The target, a carrier domain-containing protein from a Caulobacteraceae bacterium: MDGACPQRAPGERIGGMVAELLAKKGLPPVERDQNLRDAGLASLDIVHLMLAVEDDFGLVVPQDRMTPEAFRSIAAIEALVASLA

The starting binder, an antibody Fv: VH: EVQLVQSGPEVKKPGASIKVSCRASGYNFATKPMTWVRQAPGQGLEWMGWIEPARGRTNSAQKFQGRVTMTTDTSTSTAYMEVRSLRSDDTAVYYCARPSFSLSTLILRYYWGQGTLVTVSS VL: DIVMTQSPLSLPVTLGQPASISCRSSRGLSEDEAGAFFNWFQQRPGQSPRRLIHNVSNRDSGVPDRFSGSGSRTDFTLKISRVEAEDVGVYYCMQLRFGIWTFGQGTKVEIK

H: and L: mark the binder's heavy and light chains, and unprefixed residues are the target's. Numbering is sequential along each chain. All structures and binding effects here were computed, not measured.

In the starting model, CDR-H3 lay against a helical face that included Leu21, His48, Leu51, Ala52 and Asp55. CDR-H1 and CDR-H2 met the loop around Gly58 and Val60, while the light chain covered Val47 and the region around Pro62. Each trial was made on, and compared with, the best design so far, called the template.

## Trial 1: H:Phe101Thr

H:Phe101, in CDR-H3, rested on His48, Leu51 and Ala52, and its backbone hydrogen-bonded to Asp55. With threonine there, predicted affinity fell sharply. No reliable pose emerged, so the new contacts were unknown. A small polar side chain probably could not cover this largely nonpolar patch.

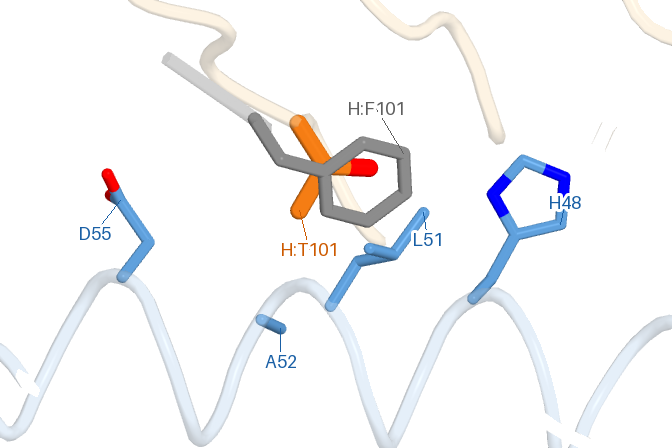
H:Phe101Thr near His48, Leu51, Ala52 and Asp55, with the old side chain gray, the new one orange and target residues blue. Only one of the repeated predictions is pictured each time, with dashes for its possible hydrogen bonds; only those that persist from model to model count as bonds in the text.

## Trial 2: L:Phe98Tyr

L:Phe98, in CDR-L3, lay against Pro62, Gln63 and Met66. The prediction for tyrosine was no real departure from the template. The ring kept the same partners, suggesting that the hydroxyl was merely tolerated. Elsewhere, H:Arg57 gained a hydrogen bond to the Val60 backbone.

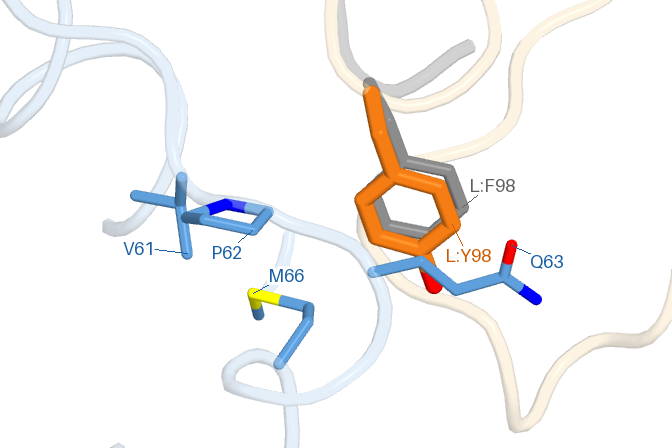
L:Phe98Tyr with Val61, Pro62, Gln63 and Met66.

## Trial 3: H:Arg55Asn

H:Arg55, in CDR-H2, hydrogen-bonded to the backbone of Phe57 and Gly58 and leaned on Leu59 and Ala85. Incorporating asparagine left predicted affinity about the same. It only grazed Leu59, Leu84 and Ala85, while H:Arg57 again bonded to Val60. The lost contacts were apparently worth little, or were offset.

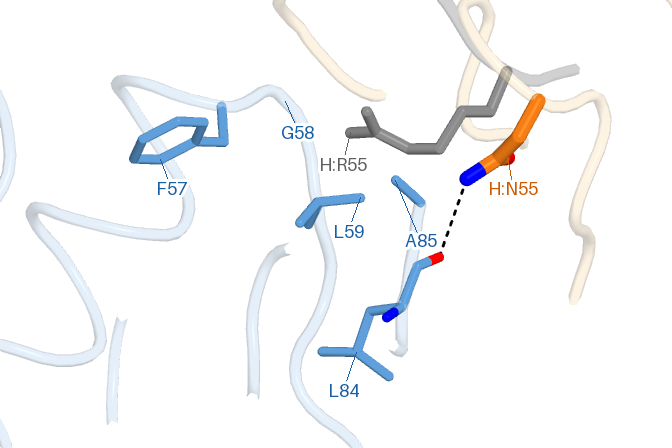
H:Arg55Asn with Phe57, Gly58, Leu59, Leu84 and Ala85.

## Trial 4: H:Leu106Phe

H:Leu106, in CDR-H3, sat against Lys24 and His48. The binder carrying phenylalanine underperformed the template in predicted binding. Yet the ring kept those partners and added Leu21, H:Leu103 reached His48, and H:Arg57 bonded to Val60. These contacts did not explain the decline, though the bulkier ring may have fitted awkwardly.

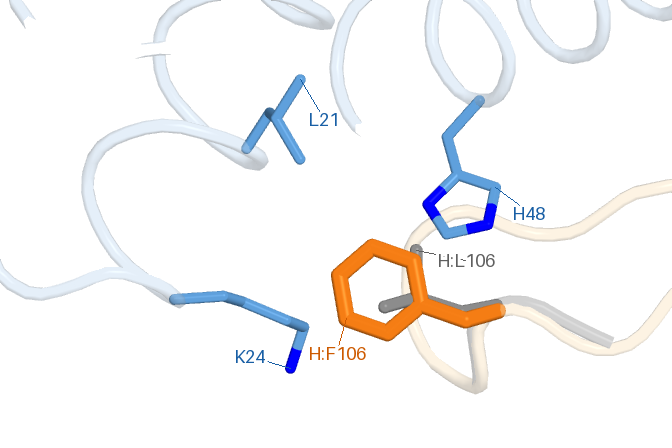
H:Leu106Phe with Leu21, Lys24 and His48.

## Trial 5: H:Leu103Met

H:Leu103, in CDR-H3, nestled among Met17, Glu20, Leu21 and Ala52. The methionine variant was expected to bind about equally. It touched the same residues, so either flexible hydrophobic side chain seemed to suit. H:Phe101 gained packing against Asp55, and H:Ser104 lost its backbone bond to Glu20.

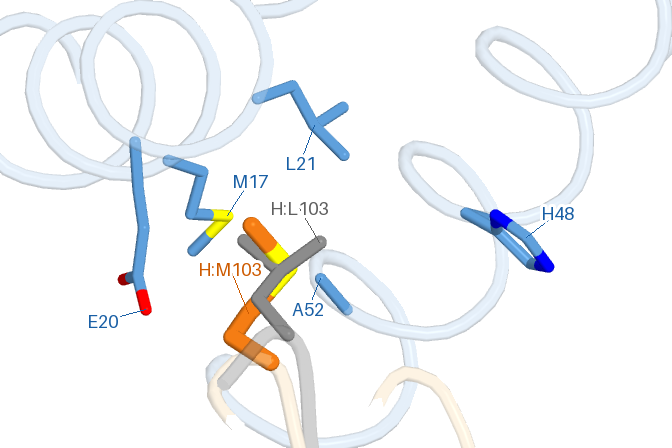
H:Leu103Met with Met17, Glu20, Leu21, His48 and Ala52.

## Trial 6: H:Phe101His

The template's H:Phe101 covered His48, Leu51 and Ala52, with a backbone bond to Asp55. When histidine went in, predicted affinity fell, though less than with threonine. It kept those packing partners and hydrogen-bonded to His48, but touched Asp55 without the backbone bond. Both replacements suggested that a large nonpolar ring mattered more here than a new polar contact.

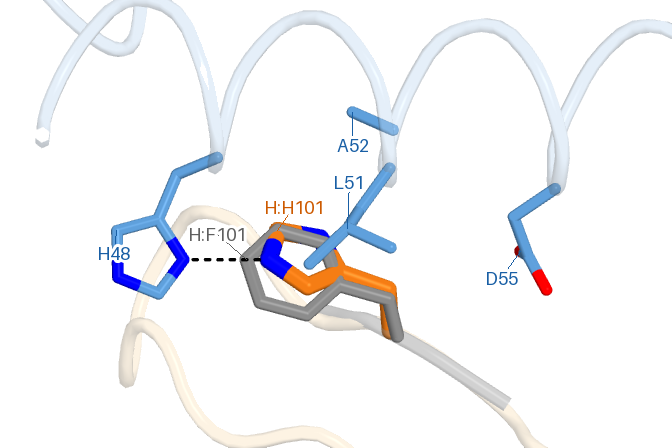
H:Phe101His with His48, Leu51, Ala52 and Asp55.

## Trial 7: H:Ser104Arg

H:Ser104, in CDR-H3, hydrogen-bonded through its backbone to Glu20 and Lys24. Arginine brought no appreciable change in computed affinity. The Lys24 bond remained, the Glu20 bond went, and no salt bridge formed. This position probably contributed mainly through its backbone.

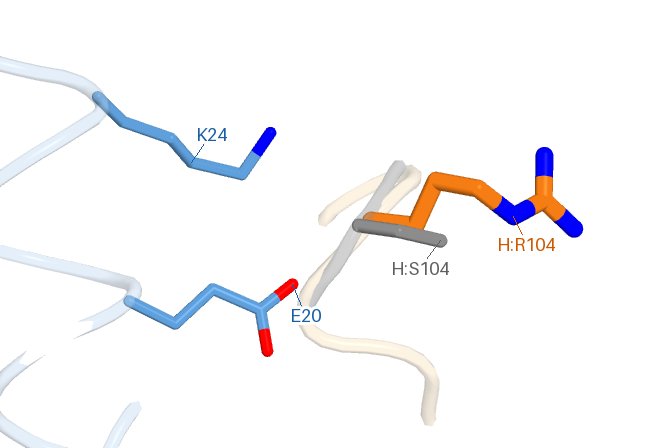
H:Ser104Arg with Glu20 and Lys24.

## Trial 8: L:Arg97His

L:Arg97, in CDR-L3, only brushed Gln63. Incorporating histidine boosted predicted affinity, and this design became the template. Histidine was just as marginal at Gln63. The bond from H:Arg57 to Val60 appeared, but it had also appeared in trials without a gain, so the contacts left this result unexplained.

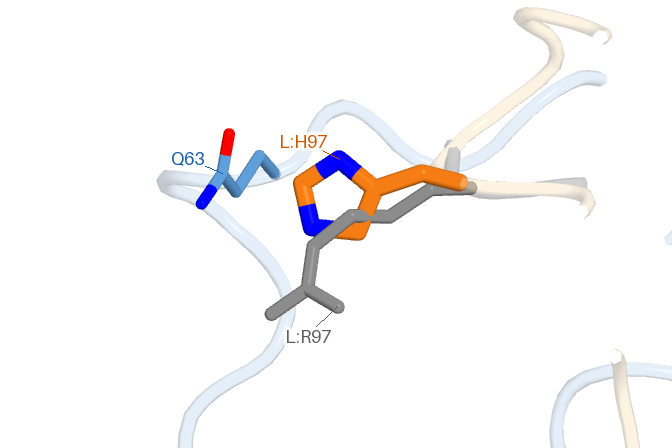
L:Arg97His with Gln63.

## Trial 9: H:Pro33Val

H:Pro33, in CDR-H1, lay on Gly58 and Val60. With valine, the binder outperformed the template in modelled binding, and the replacement was carried forward. Valine kept those contacts and added Leu59, although H:Lys32 stopped packing against Asp55. The branched hydrophobic side chain likely fitted the target's loop more fully.

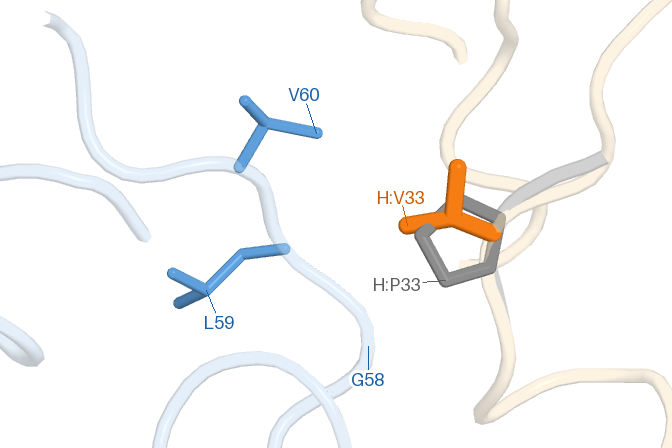
H:Pro33Val with Gly58, Leu59 and Val60.

## Trial 10: H:Ser104Glu

H:Ser104 had been meeting the helix bearing Glu20 and Lys24 through its backbone. The glutamate variant was predicted to bind about as well as the template. Like arginine, it made just the backbone bond to Lys24, while H:Leu108 picked up Leu51. Tolerance of either charge suggested that this side chain mattered little.

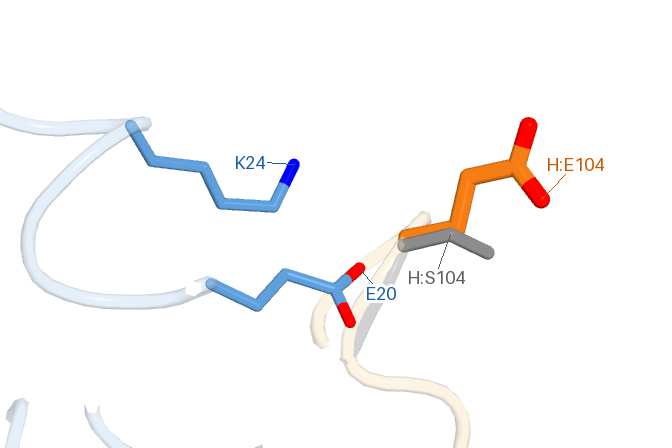
H:Ser104Glu with Glu20 and Lys24.

## Trial 11: H:Pro99Arg

H:Pro99, in CDR-H3, made only glancing contact with Asp55. When arginine took its place, predicted affinity rose, and the replacement joined the template. Arginine formed a salt bridge with Glu54, and H:Leu108 settled against Leu51. The salt bridge was the likelier cause, since the leucine contact had brought no gain in trial 10.

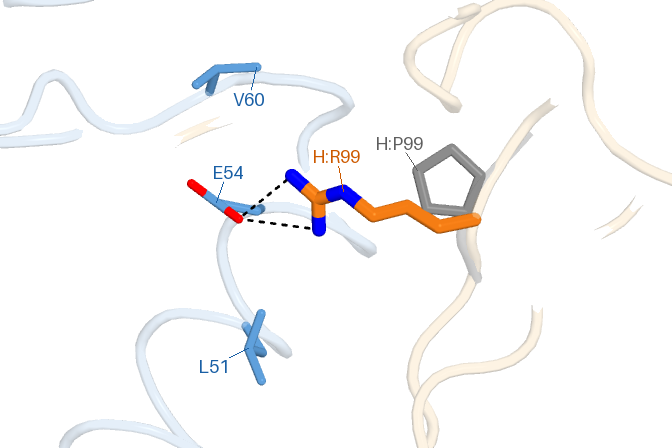
H:Pro99Arg with Leu51, Glu54 and Val60.

## Trial 12: H:Arg55Asn

In the updated template, H:Arg55 still bonded to the Phe57 and Gly58 backbone and touched Ala85. The prediction for asparagine was again essentially no change. It merely skimmed Leu84, reinforcing the inference that arginine's hydrogen bonds were dispensable.

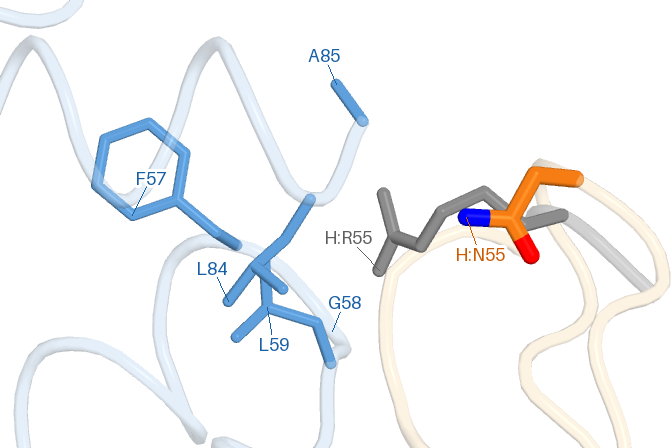
H:Arg55Asn with Phe57, Gly58, Leu59, Leu84 and Ala85.

## Trial 13: H:Arg55Tyr

Tyrosine was next to replace H:Arg55, with its contacts to Phe57, Gly58 and Ala85. Incorporating it did not appreciably alter predicted affinity. It bonded to the Phe57 backbone and lay against Leu59 and Ala85. With long, short and aromatic residues faring alike, this position appeared permissive.

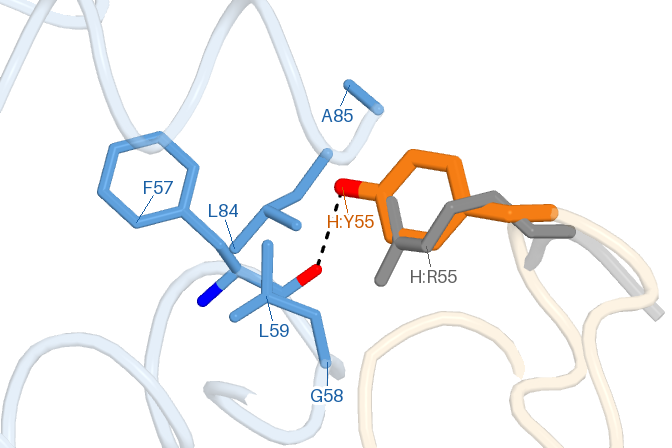
H:Arg55Tyr with Phe57, Gly58, Leu59, Leu84 and Ala85.

## Trial 14: H:Lys32Ser

H:Lys32, in CDR-H1, formed a salt bridge with Asp55 and hydrogen-bonded to its backbone. The binder carrying serine roughly matched the template in predicted binding. Serine lost these interactions and scarcely reached Gly58. Perhaps the charge pair had only just repaid the cost of displacing water.

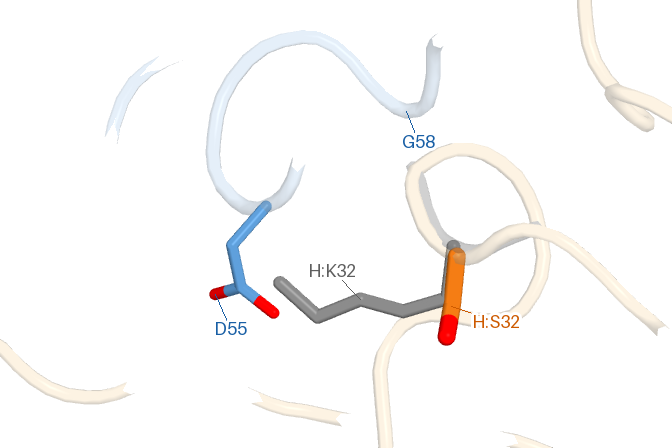
H:Lys32Ser with Asp55 and Gly58.

## Trial 15: H:Thr31Lys

H:Thr31, in CDR-H1, shared a backbone-to-backbone hydrogen bond with Gly58. The lysine variant was computed to bind about equally. That bond survived, presumably because it needed no particular side chain. The new positive charge came close to Arg13 without evident cost.

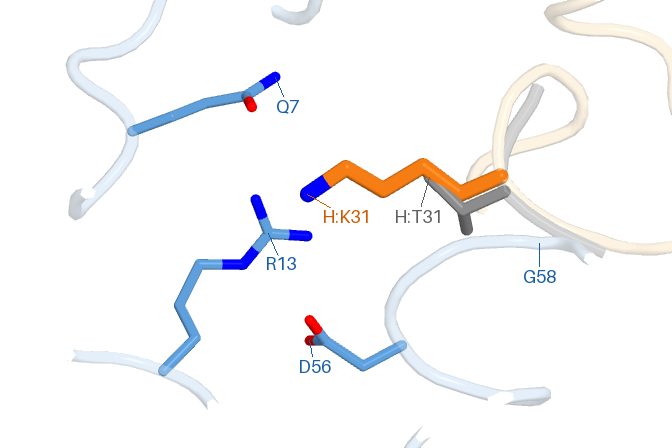
H:Thr31Lys with Gln7, Arg13, Asp56 and Gly58.

## The final design and what the target wants

The best design combined L:Arg97His, H:Pro33Val and H:Pro99Arg. It was predicted to bind far better than the starting Fv, with a confidently modelled interface.

Its sequence: VH: EVQLVQSGPEVKKPGASIKVSCRASGYNFATKVMTWVRQAPGQGLEWMGWIEPARGRTNSAQKFQGRVTMTTDTSTSTAYMEVRSLRSDDTAVYYCARRSFSLSTLILRYYWGQGTLVTVSS VL: DIVMTQSPLSLPVTLGQPASISCRSSRGLSEDEAGAFFNWFQQRPGQSPRRLIHNVSNRDSGVPDRFSGSGSRTDFTLKISRVEAEDVGVYYCMQLHFGIWTFGQGTKVEIK

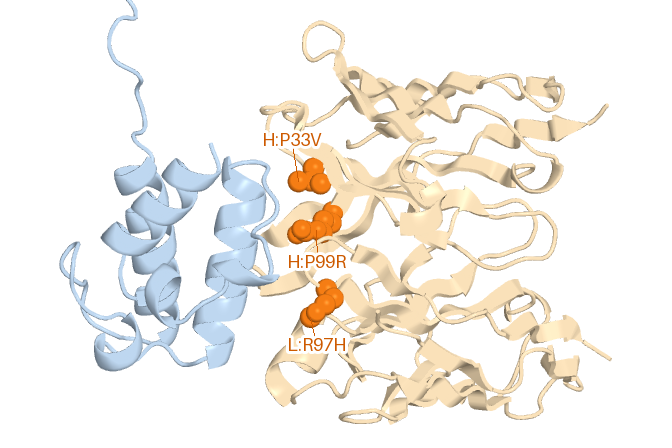
The whole final complex, with the target pale blue, the binder pale orange and side chains that differ from the start as orange spheres.

The predictions favored a hydrophobic center: phenylalanine at H:101 over His48, Leu51 and Ala52, leucine or methionine at H:103, and leucine at H:106. Around it, they favored valine at H:33 against the Gly58 to Val60 loop, arginine at H:99 to pair with Glu54, and, for unclear reasons, histidine at L:97. Either phenylalanine or tyrosine served at L:98. H:Trp50, H:Glu52, L:Asp32 and L:Phe37 also lined the interface but were never varied.

H:31, H:32, H:55 and H:104 accepted every replacement tried, with no predicted gain. The changes to avoid were a smaller, more polar residue at H:101 and the bulkier phenylalanine at H:106, even where they added contacts.